The target is a DUF3846 domain-containing protein from Faecalibacillus, possibly a single domain of it. Its site spans helices, strands and loops, and the binder is a nanobody.

Target sequence: MKILIKHPETKPEELEILKLDLQNLSALLECWDIEVIKRPPFDELDIIILADGDGKLRDKQYNFEMWHGGIDKTVLVGTVLFVGINKQDQWIGLSNEQINFVKESFK

Starting nanobody: QVQLQESGGGLVQAGGSLRLSCVASGRIPESWAMVWFRQAPGKERKFVAAIQNSSINYAESVKGRFTISRDNAKNTVHLQMNSLKPEDTAVYYCHSINFGPYRKYWGKGTQVTVSS

Numbering runs sequentially along each chain, without an antibody scheme. The target's site combines nonpolar Leu22, Leu25, Trp32, Ile34, Val36 and Trp91 with polar or charged residues such as Lys19, Asp21, Gln23, Asp33 and Asp89. All structures and binding effects here are computed, not measured. Each variant makes its swaps in the incumbent, the best nanobody so far, and is compared with it.

What does Asn57Ile do in CDR2?

Prediction: A large loss. Asn57 rests against target Trp32, whereas the isoleucine variant has no reliable pose. A branched, nonpolar side chain may fit poorly here, even beside an aromatic ring.

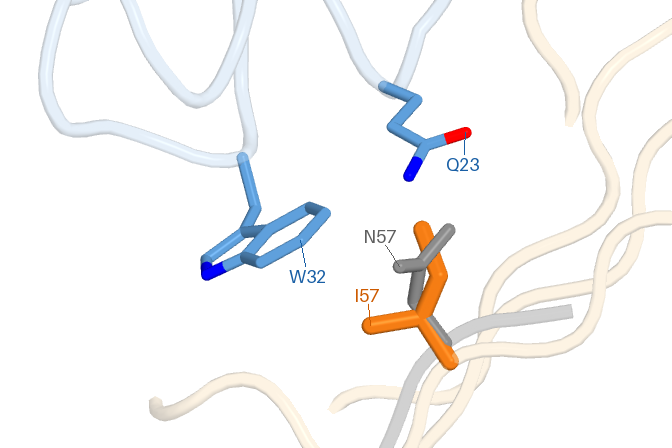
Asn57Ile near target Gln23 and Trp32, with the old side chain gray, the new one orange and target residues blue. Dashes in these pictures mark polar contacts in a single prediction; the text goes by what most predictions agree on, which may be fewer bonds.

How does Gln52Val, also in CDR2, fare?

Prediction: Modelled binding falls sharply, and the placement becomes uncertain. Gln52 hydrogen-bonds to the backbone of target Leu22. Valine is shorter and has no polar group, which probably explains the loss.

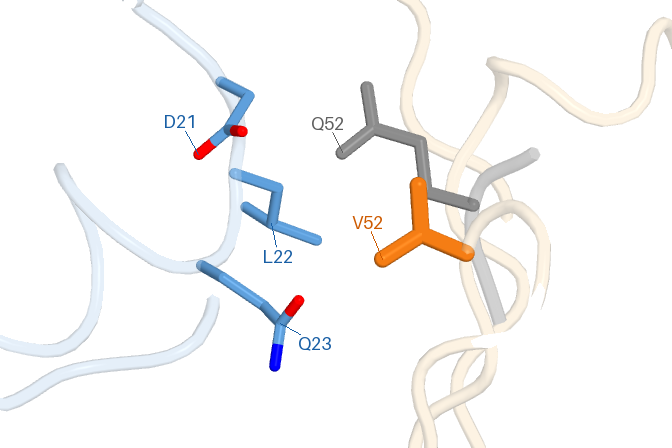
Gln52Val near target Asp21, Leu22 and Gln23.

What follows from His95Tyr and Gly100His in CDR3?

Prediction: Essentially no change. Both original residues only graze the target. Tyr95 packs against and hydrogen-bonds to target Asp33, while His100 meets Gln90 and Trp91 and bonds to the latter's backbone. Binder Lys104 adds a salt bridge to Glu35. These extra contacts bring no evident benefit, so the incumbent stays.

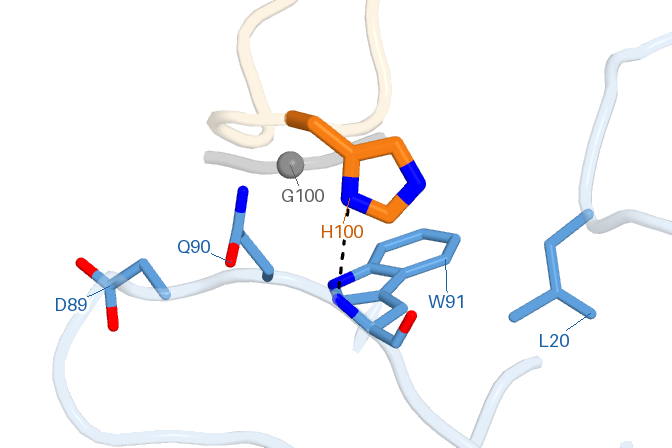
Gly100His near target Asp89, Gln90 and Trp91.

What about Asn57His with Tyr102Trp?

Prediction: The pair brings a loss, with no dependable pose. In the incumbent, Asn57 touches target Trp32, and Tyr102 in CDR3 lies against Val36 and Trp91 while hydrogen-bonding to the Ile34 backbone. Either larger replacement could be crowding its site.

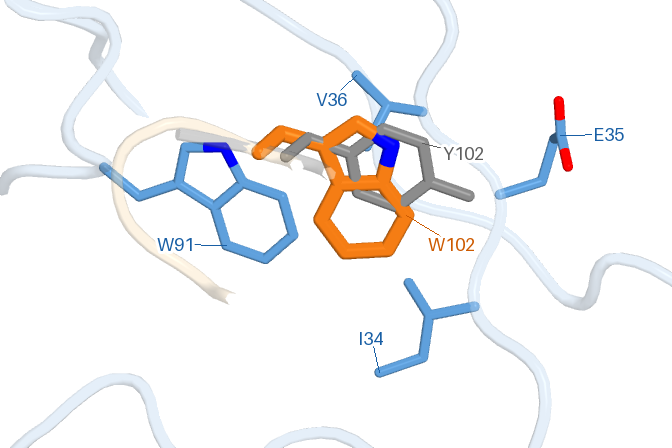
Tyr102Trp near target Ile34, Val36 and Trp91.

How does Tyr102Leu compare?

Prediction: The expected loss is large, and the complex cannot be modelled with confidence. Leucine is hydrophobic, but it lacks both the hydroxyl that reaches target Ile34 and the flat ring that covers Val36 and Trp91.

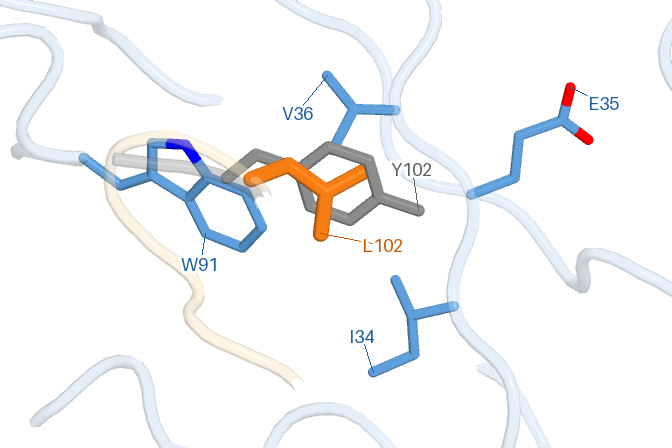
Tyr102Leu near target Ile34, Val36 and Trp91.

What happens with Ser55Asn and Tyr102Phe?

Prediction: A gain, making this variant the incumbent. In CDR2, Asn55 keeps serine's hydrogen bond to target Gln23 and adds packing against it. Phe102 gives up the bond to Ile34 but stays against Val36 and Trp91, suggesting that the ring matters more than the hydroxyl. Neither swap can be credited alone.

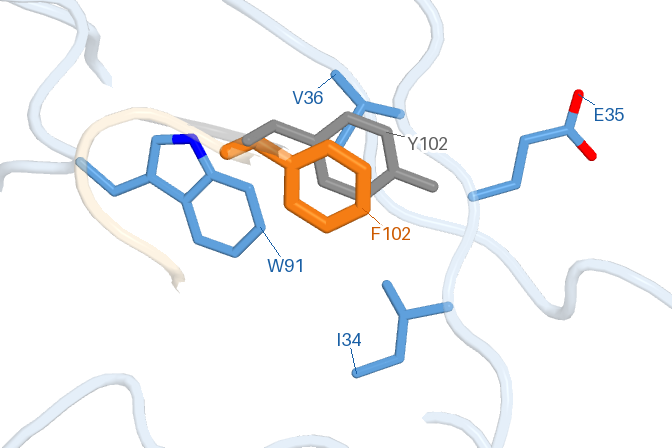
Tyr102Phe near target Ile34, Val36 and Trp91.

What do Ile97Val and Pro101Arg do in CDR3?

Prediction: Together they cause a steep loss and leave the pose unresolved. Ile97 only brushes target Leu22 and Trp32, and Pro101 rests on Asp89. Shortening the former or losing the latter's rigidity could be responsible.

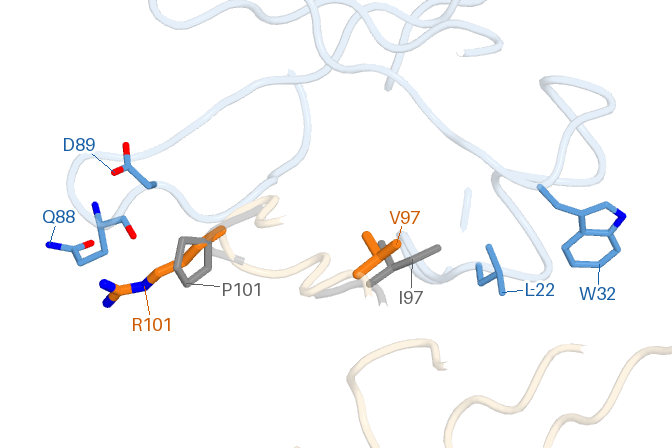
Ile97Val and Pro101Arg near target Leu22, Trp32, Gln88 and Asp89.

How do Asn55Asp and Pro101Tyr fare?

Prediction: This variant shows a loss. Asp55 gives up asparagine's contacts with target Gln23 and puts a negative charge near Asp21, a likely repulsion. Tyr101 packs against Gln88 instead of Asp89, and binder Gly100 gains a backbone hydrogen bond with Gln90. Either swap may contribute to the decline.

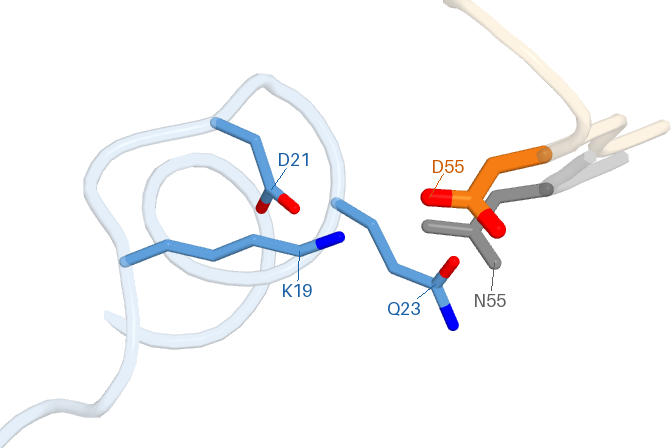
Asn55Asp near target Lys19, Asp21 and Gln23.

What comes of Phe102Trp with Lys104His in CDR3?

Prediction: A large loss, without a trustworthy pose. In the incumbent, Lys104 forms a salt bridge with target Asp33 and hydrogen-bonds to the Ile34 backbone. Shorter, mostly neutral histidine is unlikely to do both, and tryptophan may be too bulky for Phe102's place against Val36 and Trp91.

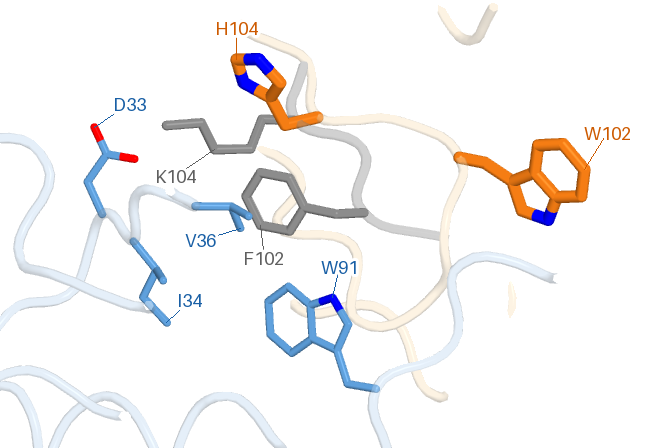
Phe102Trp and Lys104His laid onto the incumbent's pose, near target Asp33, Ile34, Val36 and Trp91.

What is the effect of Phe102Thr?

Prediction: The computed loss is severe, and no convincing pose emerges. Small, polar threonine probably cannot cover target Val36 and Trp91 as phenylalanine does. As with leucine, removing the ring is costly.

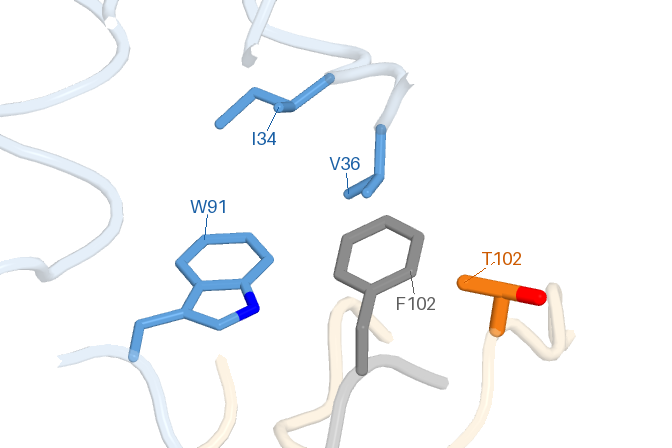
Phe102Thr laid onto the incumbent's pose, near target Ile34, Val36 and Trp91.

How does His95Arg with Phe102Tyr turn out?

Prediction: Another large loss, with uncertain placement. His95 only grazes target Asp33, and arginine may be too long there despite its complementary charge. Tyrosine already sat against Val36 and Trp91 in the starting design, so Arg95 is the likelier cause, though it is not tested alone.

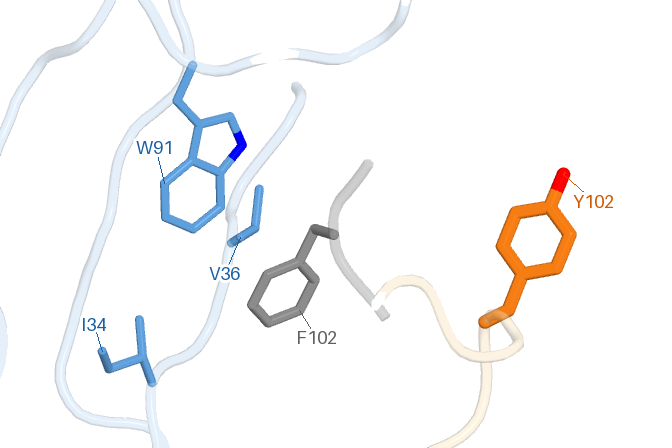
Phe102Tyr laid onto the incumbent's pose, near target Ile34, Val36 and Trp91.

What does Asn98Arg do in CDR3?

Prediction: Expected binding drops heavily, and the pose is unreliable. Asn98 has no consistent contact with the target, so contacts do not explain this. It may help shape the loop.

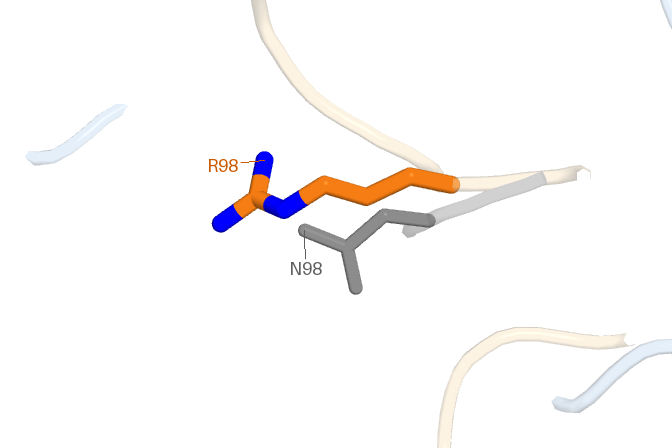
Asn98Arg laid onto the incumbent's pose, with no target residue close enough to draw.

How does Asn57Gln compare?

Prediction: About level, so the incumbent stays. Asparagine's packing on target Trp32 gives way to light touches on Leu22, Gln23, Ser26 and Trp32, and binder Gln52 loses its packing on Asp21. Given the isoleucine result, this position seems to prefer an amide.

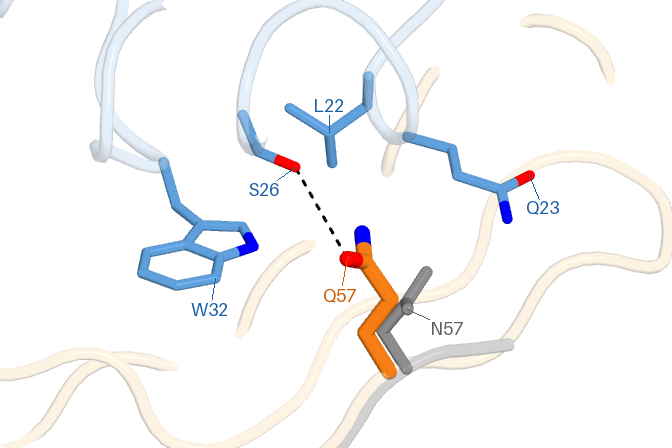
Asn57Gln near target Leu22, Gln23, Ser26 and Trp32.

What follows from Asn55Tyr with Pro101Arg?

Prediction: The result is a loss. Tyr55 spreads over target Leu22, Gln23 and Trp32 but lacks the hydrogen bond to Gln23. Arg101 only skims Gln88 and Asp89, forming no salt bridge in place of proline's packing. Binder Phe102 gains contact with Ile34, but the added packing apparently does not compensate.

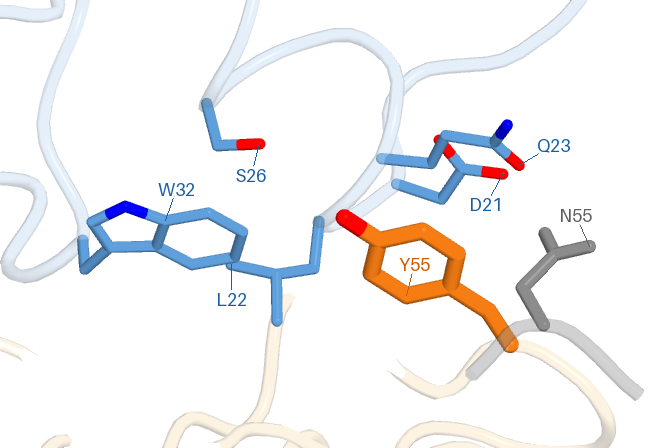
Asn55Tyr near target Asp21, Leu22, Gln23 and Trp32.

What about Asn53Asp in CDR2 with Arg103Glu in CDR3?

Prediction: A gain, and both swaps enter the incumbent. Neither original residue has a lasting target contact. Asp53 now forms a salt bridge with target Lys19, while Glu103 still has no partner. The bridge is a plausible cause, but the effect of reversing the charge at 103 cannot be separated from it.

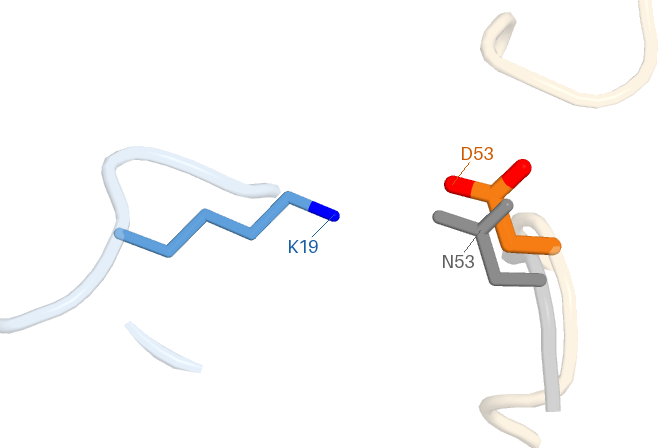
Asn53Asp near target Lys19.

How do His95Tyr and Phe99Asn fare in CDR3?

Prediction: They bring a large loss and no credible pose. Phe99 nestles among target Asp21, Leu22, Leu25, Ile34 and Trp91, a mostly nonpolar patch ill suited to asparagine. Tyr95, beside Asp33, was tolerated in an earlier pair, so suspicion falls on Asn99.

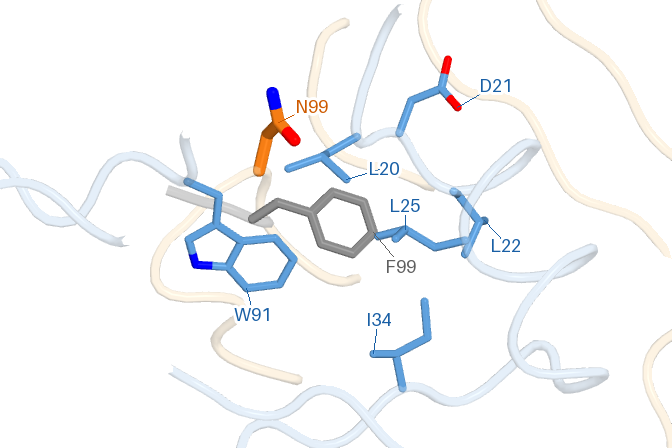
Phe99Asn laid onto the incumbent's pose, near target Leu22, Leu25, Ile34 and Trp91.

What happens with Phe99Val?

Prediction: Modelled binding suffers a loss. Valine keeps contact with target Leu25 and Trp91 but not Asp21, Leu22 or Ile34, and the backbone hydrogen bond to Trp91 goes. Binder Glu44, Ile97 and Pro101 pick up packing, while Asp53 loses its bridge to Lys19. The patch appears to need size as well as hydrophobicity.

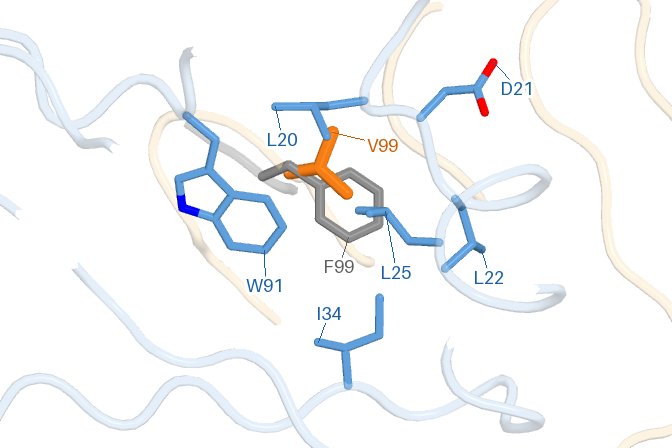
Phe99Val near target Leu22, Leu25, Ile34 and Trp91.

What does Ile97Met do?

Prediction: A gain, giving a new incumbent. Isoleucine only brushes target Ile34 in the preceding design, whereas methionine packs against Leu22, Asp33 and Ile34. Its longer, flexible chain probably fills spare room. Binder His95 now packs against and hydrogen-bonds to Asp33, and Pro101 regains Asp89, although Phe99 loses its backbone bond to Trp91.

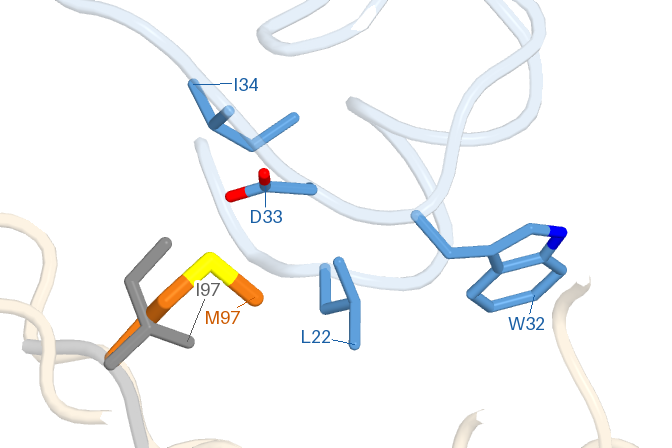
Ile97Met near target Leu22, Trp32, Asp33 and Ile34.

The best design overall carries Asn53Asp, Ser55Asn, Ile97Met, Tyr102Phe and Arg103Glu. It shows a large predicted gain over the start, with a confidently modelled interface.

Final nanobody: QVQLQESGGGLVQAGGSLRLSCVASGRIPESWAMVWFRQAPGKERKFVAAIQDSNINYAESVKGRFTISRDNAKNTVHLQMNSLKPEDTAVYYCHSMNFGPFEKYWGKGTQVTVSS

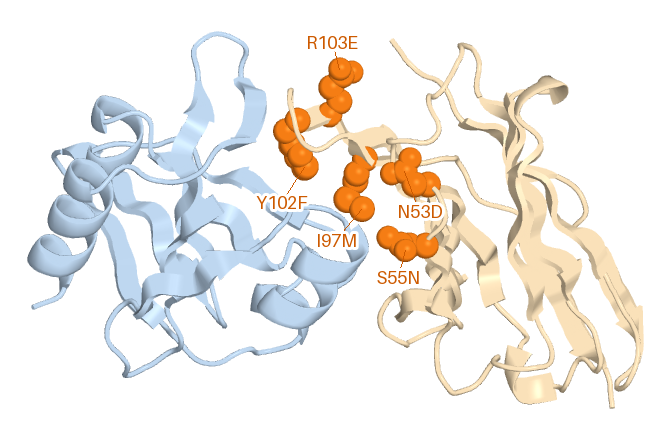
The final complex, with the target pale blue, the binder pale orange and side chains that differ from the start as orange spheres.

The predictions favor a CDR3 that covers the target's nonpolar surface: a large hydrophobic ring at 99 against Leu22, Leu25, Ile34 and Trp91, phenylalanine at 102 against Val36 and Trp91, and methionine at 97. Binder Phe37, Phe47 and Ala50 pack against target Trp32, and Arg45 pairs with Asp33 and Asp54, although these binder positions are never varied.

Around that core, the models favor amides at 52, 55 and 57, facing the target's Leu22 backbone, Gln23 and Trp32 respectively, with lysine at 104 for Asp33. An acid at 53 may help through target Lys19, though that bridge is not among the final model's main contacts.

The predictions argue against smaller side chains at 99 or 102, branched nonpolar ones at 52 or 57, and arginine at 98. On weaker evidence from paired swaps, they also discourage an acid or tyrosine at 55, arginine at 95, tryptophan at 102, and replacing Pro101 or Lys104.